# Substitutions in a minibinder against a HicB family protein

The target is a bacterial HicB family protein: MKMKTNDAFDGFTIELFKDTDGDWLARFEELPNVSAFGNSPEKALQELQQAWTLMKESYISHNQSIPLAPSRKEYSGQFNVRVDKRVHRALVLEALRAKISLNALVSQKLTLSVNNEKSSYSS

The starting minibinder is: SKIYKFIENKKDGKLIYLMELPDEKTGKILAYAAVKKKGKKLTLIVMDKKGKKLLVVESKVGLLRYAFDPVNKVFIVKAEGETSSVDLKGQ

None of these binders has been made or assayed; all structures and binding effects are computed predictions.

## Val61→Ser and Tyr66→Gln

Binder Val61, in a loop, grazes target Asn39. Tyr66, on binder strand 5, pairs backbones with target Ser35 and rests against it and Phe37. Do these substitutions make a weaker binder?

Not weaker; stronger, in fact, by prediction, and both carry forward. Ser61 still grazes Asn39, while Gln66 keeps the pairing and trades Phe37 contact for another hydrogen bond to Ser35. Binder Tyr17 loses its bond to target Arg27. An amide may suit the serine hydroxyl, though neither substitution is tested alone.

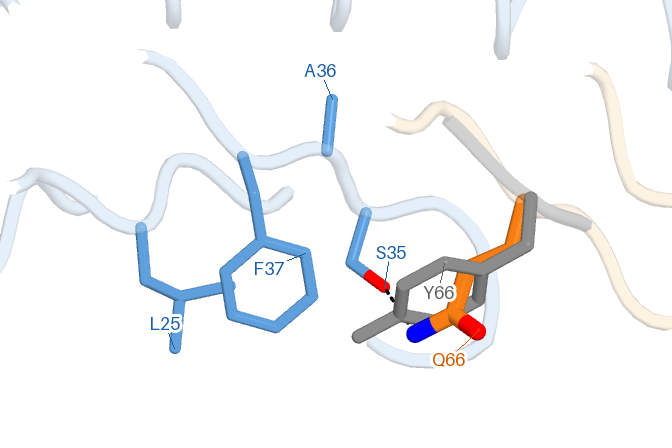
Tyr66→Gln, with the old side chain gray, the new one orange, and target Leu25, Ser35, Ala36 and Phe37 blue. These views use one predicted model apiece and draw its polar contacts as dashes; the discussion ignores those that don't recur across predictions.

## Arg65→Leu and Ala67→Asn

On binder strand 5, Arg65 lies along the target's helical Glu47, Gln50, Ala51 and Leu54, forming a salt bridge with Glu47. Binder Ala67 meets target Met55. Is this pair positive, negative or null for affinity?

Strongly negative, the prediction says, and no reliable complex emerges. Losing the salt bridge or pressing a polar amide against methionine could be responsible.

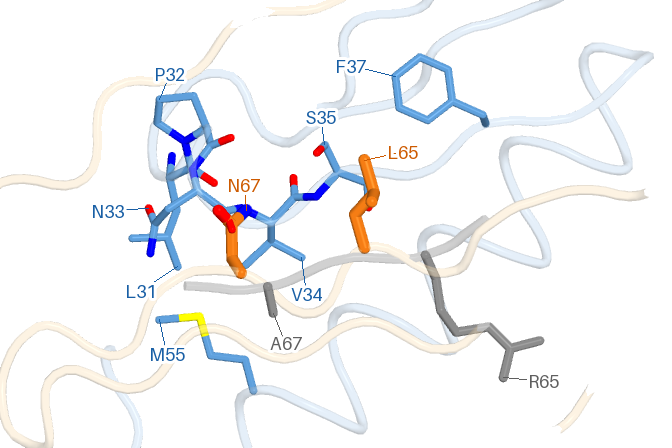
Arg65→Leu and Ala67→Asn overlaid on the earlier pose, with target Val34, Ser35, Phe37 and Met55.

## Tyr17→Leu and Phe68→Gln

Tyr17, on binder strand 1, contacts target Leu25 and Phe37 and hydrogen-bonds to the Pro32 backbone. Binder Phe68 pairs with and leans on target Asn33. How does binding shift, if at all?

Predicted binding shifts sharply downward, with no dependable placement. Leucine lacks tyrosine's reach and hydroxyl, and removing both rings may leave too little packing.

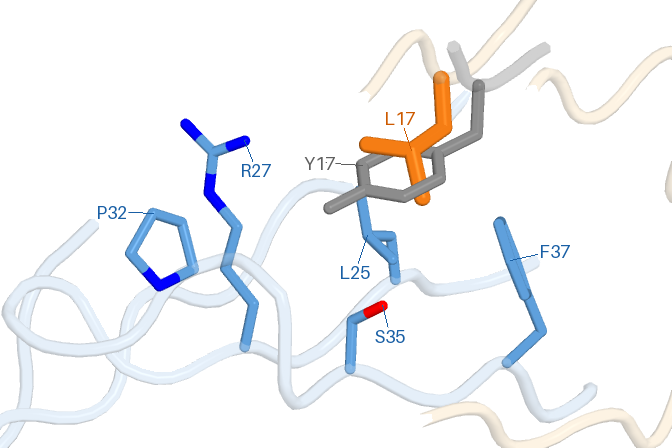
Tyr17→Leu with target Leu25, Pro32 and Phe37.

## Lys37→Tyr, Leu64→Val and Asp69→Ser

Lys37, on binder strand 2, forms salt bridges with target Asp19, Asp21 and Asp23. On strand 5, Leu64 pairs with and touches target Phe37, and Asp69 hydrogen-bonds to target Ser58. Is this variant weaker?

Yes, it is predicted to be much weaker, and its position is unresolved. Removing a positive charge from an acidic patch is one plausible cause.

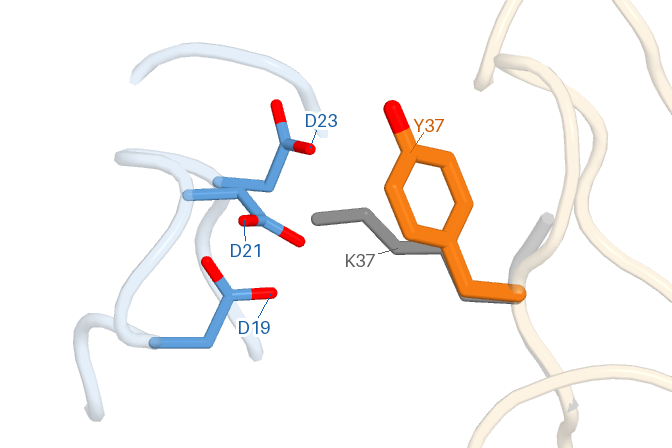
Lys37→Tyr overlaid on the earlier pose, with target Asp19, Asp21 and Asp23.

## Lys14→Arg, Tyr17→Val and Phe68→Tyr

Lys14, on binder strand 1, bonds to target Thr20 and Asp21. Binder Tyr17 reaches target Leu25, Pro32 and Phe37, and Phe68 meets target Asn33. Would you rate the effect positive, negative or null?

Negative, as modelled. Arg14 holds no lasting contact, Val17 loses the Pro32 bond, and Tyr68 keeps only backbone bonds. A new salt bridge from binder Lys40 to target Asp23 apparently cannot compensate.

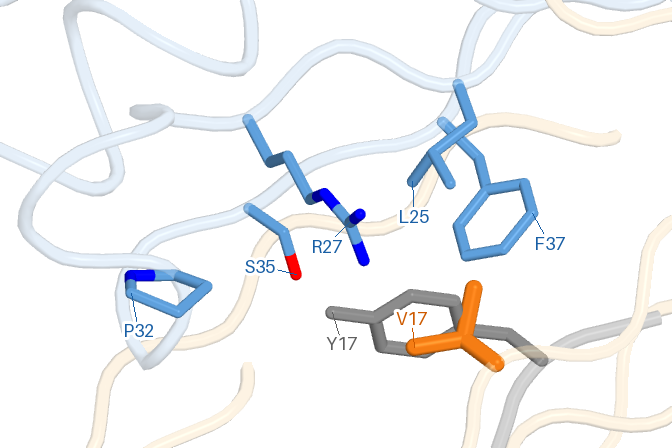
Tyr17→Val with target Leu25, Pro32 and Phe37.

## Lys37→Thr and Leu63→Phe

Binder Lys37 faces the target's aspartates, while the binder's loop residue Leu63 sits against target Gly38 and Glu47. Which way, if any, does binding move?

Far downward in the prediction, which yields no trustworthy arrangement. Threonine cannot form salt bridges, and a rigid ring may fit poorly where leucine sits.

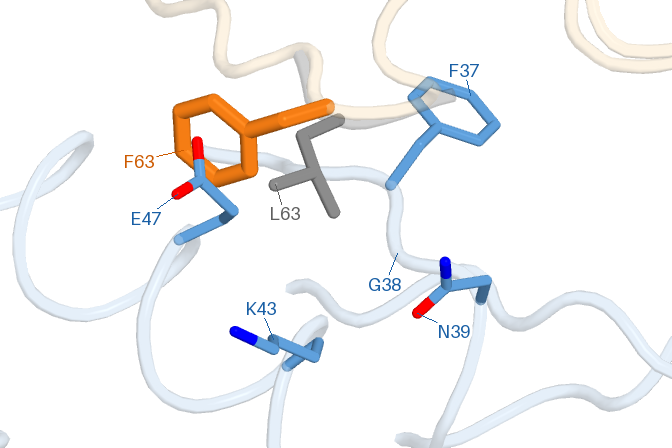
Leu63→Phe overlaid on the earlier pose, with target Gly38, Lys43 and Glu47.

## Leu64→Val and Asp69→Thr

Binder Leu64 pairs with target Phe37, and binder Asp69 hydrogen-bonds to target Ser58. Does replacing them weaken binding?

Yes, weaker binding is expected. Val64 retains the Phe37 contacts, but Thr69 exchanges the Ser58 bond for packing against target Met55 and Tyr59. Binder Lys14 also releases target Thr20. The lost hydrogen bonds may outweigh the added packing.

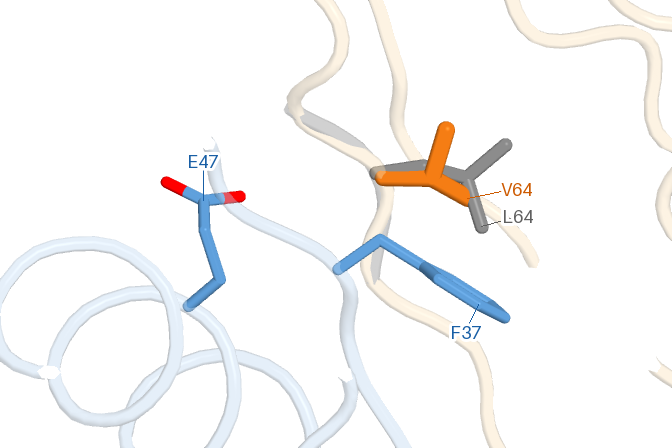
Leu64→Val with target Phe37 and Glu47.

## Leu63→Thr, Leu64→Ile and Arg65→Gly

In the binder, Leu63 touches target Gly38 and Glu47, Leu64 pairs with target Phe37, and Arg65 runs along the target helix, bridging to Glu47. Is the effect on affinity positive, negative or null?

Strongly positive, by prediction, making this the best design so far. Thr63 keeps Glu47 contact, Ile64 keeps the pairing, and Gly65 only skims the target. Binder Lys78 now forms a salt bridge with target Glu47 and a hydrogen bond with Gln50. Removing arginine may relieve crowding and admit the lysine, although the substitutions cannot be credited separately.

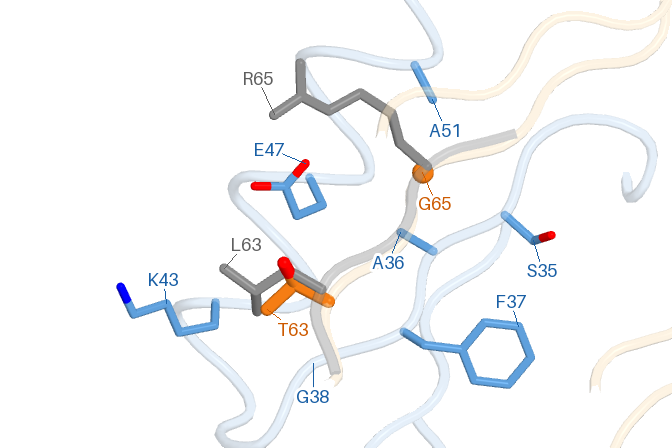
Arg65→Gly and Leu63→Thr with target Ser35, Gly38, Glu47 and Ala51.

## Thr63→Ser and Val74→Arg

Binder Thr63 contacts target Glu47; Val74, on binder strand 6, brushes target Ser58 and His62. How does binding shift, if at all?

It hardly shifts in the model, and neither substitution is kept. Ser63 still meets Glu47 and Arg74 only brushes Ser58, suggesting that neither threonine's methyl nor the peripheral valine contributes much.

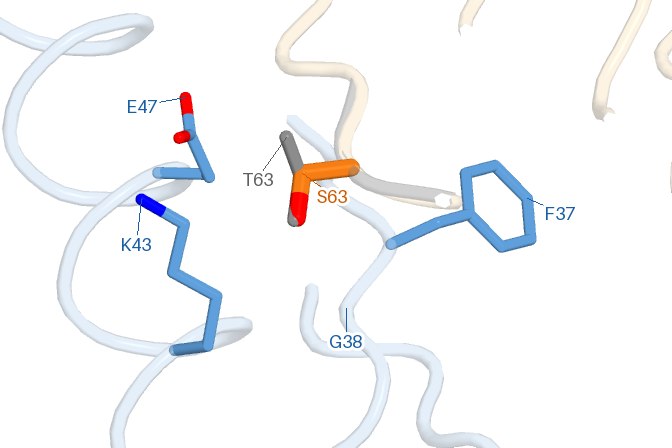
Thr63→Ser with target Gly38, Lys43 and Glu47.

## Leu42→Ile, Gly65→Leu and Asn72→Tyr

Leu42, on binder strand 3, touches target Phe37. Binder Gly65 skims target Ser35, Ala36, Glu47 and Ala51, and the binder's loop residue Asn72 meets target His62. Is the resulting binder weaker?

Yes, far weaker as computed, with no convincing docking. Leucine may crowd the space between the target's strand and helix, though the other substitutions could contribute.

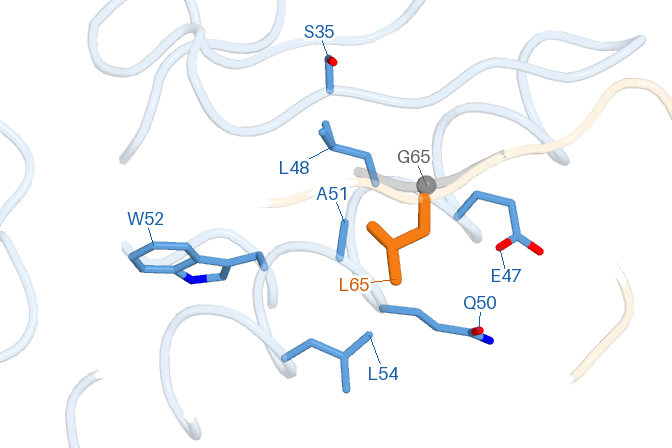
Gly65→Leu overlaid on the earlier pose, with target Glu47, Gln50, Ala51 and Leu54.

## Gly65→Arg and Thr83→Ile

Binder Gly65 lies lightly against the target's strand and helix, and Thr83, on binder strand 7, contacts target Leu54. Do these substitutions rate as positive, negative or null?

Heavily negative for predicted affinity, and no reliable complex results. That fits the idea that arginine crowds this site, but Ile83 may share the blame.

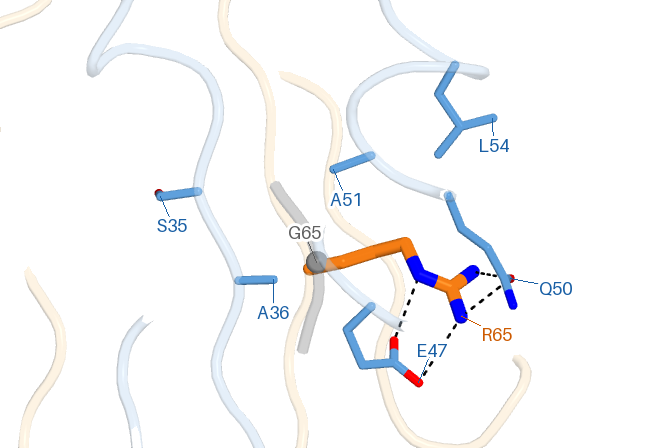
Gly65→Arg with target Glu47, Gln50, Ala51 and Leu54.

## Ser61→Asp and Gln66→Phe

Binder Ser61 grazes target Asn39, and binder Gln66 hydrogen-bonds to target Ser35. Does binding move either way?

Predicted binding stays about level, so the variant is set aside. Asp61 gains a backbone hydrogen bond to Asn39, and Phe66 swaps the side-chain bond for contact with target Phe37. Binder Lys37 loses its bridge to target Asp19. Gains and losses may cancel, and glutamine appears replaceable.

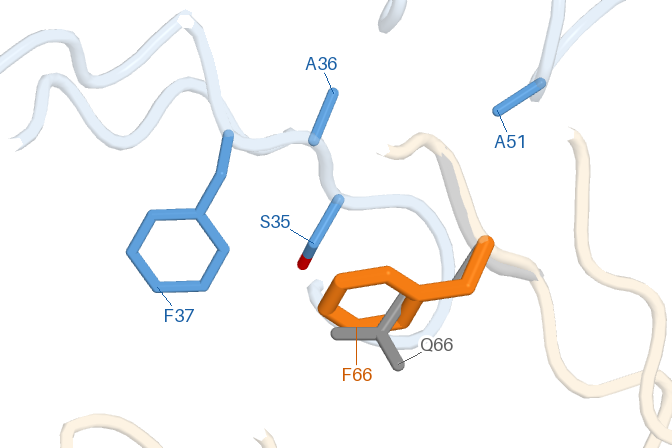
Gln66→Phe with target Ser35, Ala36 and Phe37.

## Val35→Gly and Ala67→Lys

Val35, on binder strand 2, rests against target Phe37, and binder Ala67 against target Met55. Do these substitutions weaken binding?

Yes, severely, according to a prediction that cannot place the binder with confidence. Glycine removes packing and may loosen the sheet, while a long, charged lysine probably suits the methionine contact poorly.

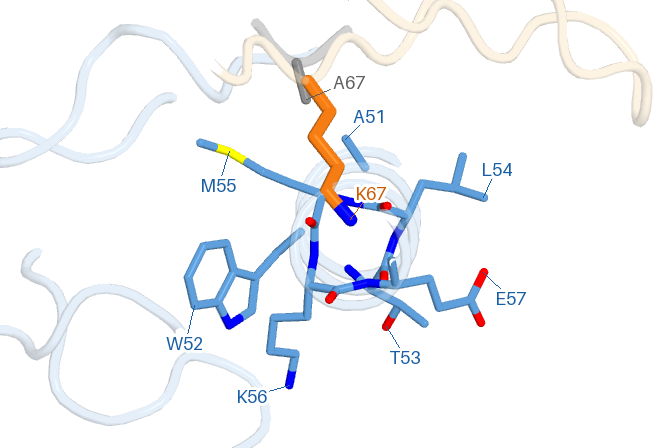
Ala67→Lys overlaid on the earlier pose, with target Ala51, Leu54 and Met55.

## Thr63→Leu and Gly65→Ala

Binder Thr63 touches target Glu47, while binder Gly65 makes only glancing contact with target Ser35, Ala36, Glu47 and Ala51. Is the pair positive, negative or null for affinity?

Positive, as predicted here, and this becomes the best design so far. Leu63 spans target Gly38, Lys43 and Glu47, and Ala65 nestles against target Glu47, Gln50 and Ala51. Binder Lys78 loses its salt bridge, but the closer fit of the pair seems to outweigh that.

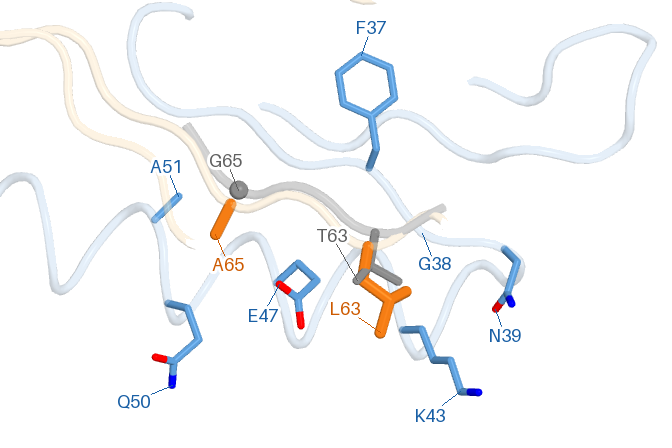
Thr63→Leu and Gly65→Ala with target Gly38, Lys43, Glu47, Gln50 and Ala51.

## Gly62→Tyr and Ile64→Phe

Gly62, in a binder loop, skirts target Phe37, Gly38 and Asn39. Binder Ile64 pairs with and leans on Phe37. What shift in binding, if any, follows?

Essentially none is predicted, and neither substitution carries forward. Tyr62 contacts target Asp23 and Phe37 and pairs backbones with Gly38, while Phe64 adds a backbone bond to target Glu47. Losses elsewhere, including binder Asn72's hydrogen bond to target Gln64, may offset these gains.

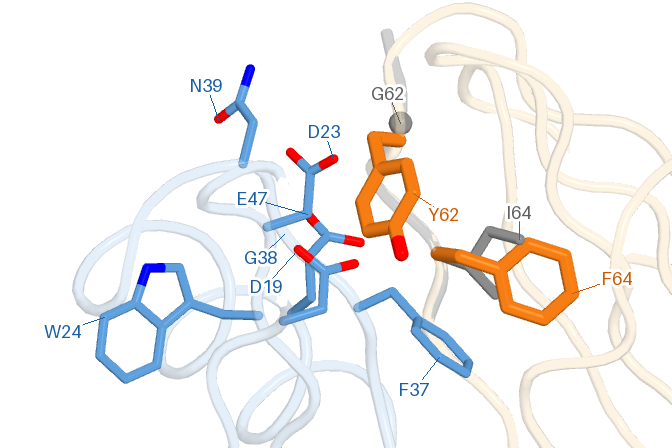
Gly62→Tyr and Ile64→Phe with target Asp23, Phe37, Gly38 and Glu47.

## Leu42→Glu, Ile64→Val and Val71→Leu

Binder Leu42 and Ile64 both touch target Phe37, and Val71, in a binder loop, meets target Gln64. Is this a weaker binder?

Yes, weaker in the model. Each new residue keeps its partner, although binder Asn72 loses its bond to Gln64. A carboxylate beside the nonpolar Phe37 ring may be costly, but the contacts do not settle the cause.

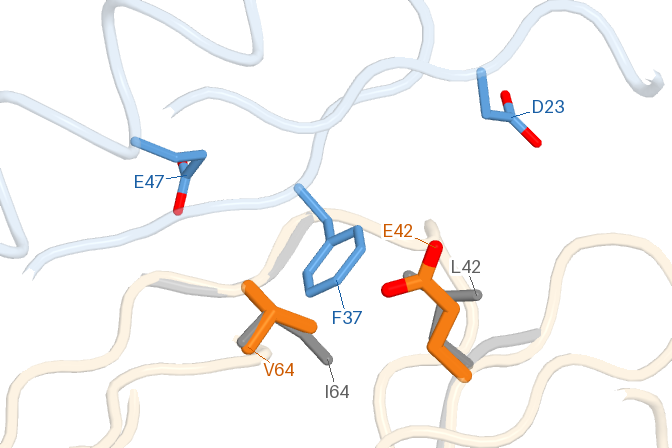
Ile64→Val and Leu42→Glu with target Asp23, Phe37 and Glu47.

## Ala65→Val and Gln66→Met

Binder Ala65 fits against target Glu47, Gln50 and Ala51, and binder Gln66 bonds to target Ser35. Would you call these substitutions positive, negative or null?

Strongly negative for computed affinity. Val65 touches the same residues, Met66 trades the side-chain bond for packing on target Ala36 and Phe37, and binder Ile64 stops packing against Phe37. The branched valine may wedge the surfaces apart, though its effect is not isolated.

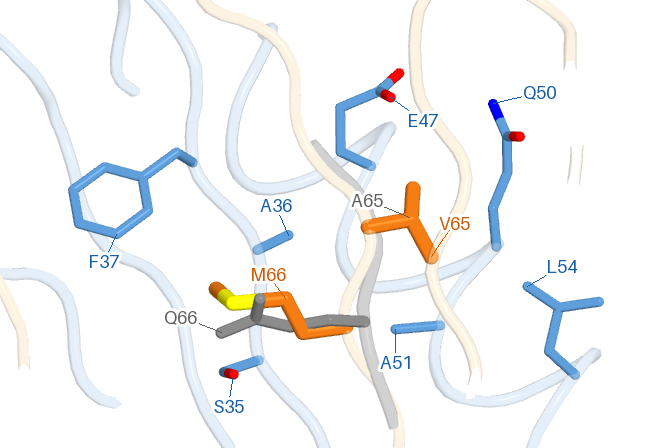
Gln66→Met and Ala65→Val with target Ser35, Phe37, Glu47 and Ala51.

## Lys37→Tyr, Ile64→Arg and Gln66→Asn

Binder Lys37 touches target Asp21 and bridges to Asp23, while binder Ile64 and Gln66 pair with target Phe37 and Ser35. How does binding respond, if at all?

It is predicted to fall steeply, and the binder docks differently. Tyr37 meets target Trp24 and Pro41, Arg64 meets target Phe17, and Asn66 grazes target Thr13, Ile14 and Glu29. Losing the salt bridge while putting charge beside Phe37 may undo the original arrangement.

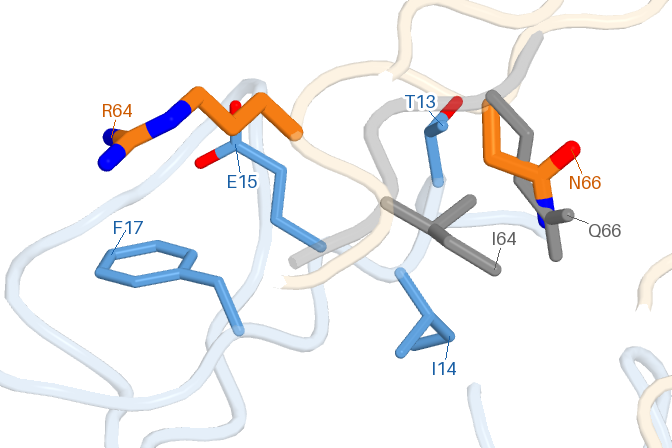
Gln66→Asn and Ile64→Arg, with the old binder overlaid on the new pose, beside target Thr13, Ile14, Glu15 and Phe17.

## Lys14→Glu, Lys40→Asp and Ala65→Arg

In the binder, Lys14 now only brushes target Thr20, loop residue Lys40 has no lasting partner, and Ala65 sits against the target helix. Does this variant bind more weakly?

Yes, much more weakly, by prediction. Arg65 reaches target Leu54 and bridges to Glu47, but binder Lys78 loses its bond to target Gln50. Neither new acid makes steady contact. Crowding by arginine and repulsion from the target's aspartates are both plausible.

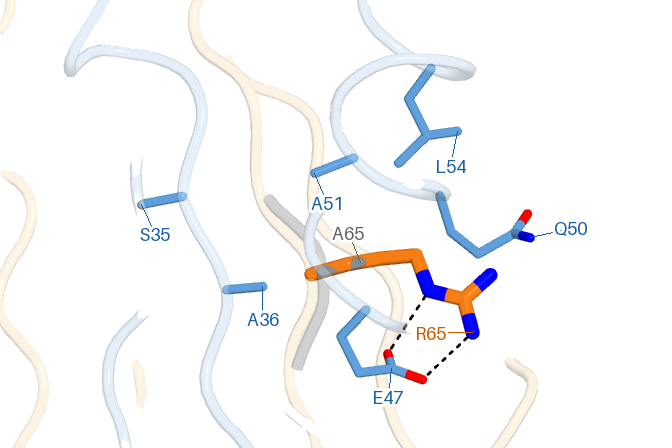
Ala65→Arg with target Glu47, Gln50, Ala51 and Leu54.

## The best design and what the predictions favor

The best design overall is the Thr63→Leu and Gly65→Ala variant, predicted to bind far better than the start. Its net substitutions are Val61→Ser, Leu64→Ile, Arg65→Ala and Tyr66→Gln.

Its sequence is: SKIYKFIENKKDGKLIYLMELPDEKTGKILAYAAVKKKGKKLTLIVMDKKGKKLLVVESKSGLIAQAFDPVNKVFIVKAEGETSSVDLKGQ

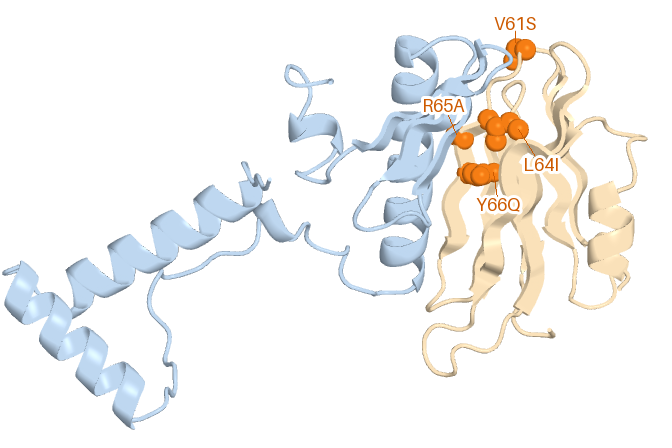
The whole final complex, with the target pale blue, the binder pale orange, and side chains that differ from the start as orange spheres.

The predictions favor a binder strand whose positions 64, 66 and 68 pair backbones with target Phe37, Ser35 and Asn33. Between them, binder positions 65 and 67 face the target helix and appear to need small side chains, with alanine at both in the best design. There is more latitude at 64 (isoleucine or phenylalanine) and 66 (glutamine or phenylalanine).

Around that strand, they favor nonpolar packing on target Phe37 from binder Ile16, Tyr17, Val35, Leu42 and Ile64. They also favor binder Leu63 against the helix, Lys37 beside the target's aspartates, and Asp69 bonded to target Ser58.

Because the substitutions come in groups, individual preferences remain inferences. The predictions argue against bulk at binder positions 65 and 67, charge against target Phe37, shrinking binder Tyr17, and removing positive charge near the acidic patch.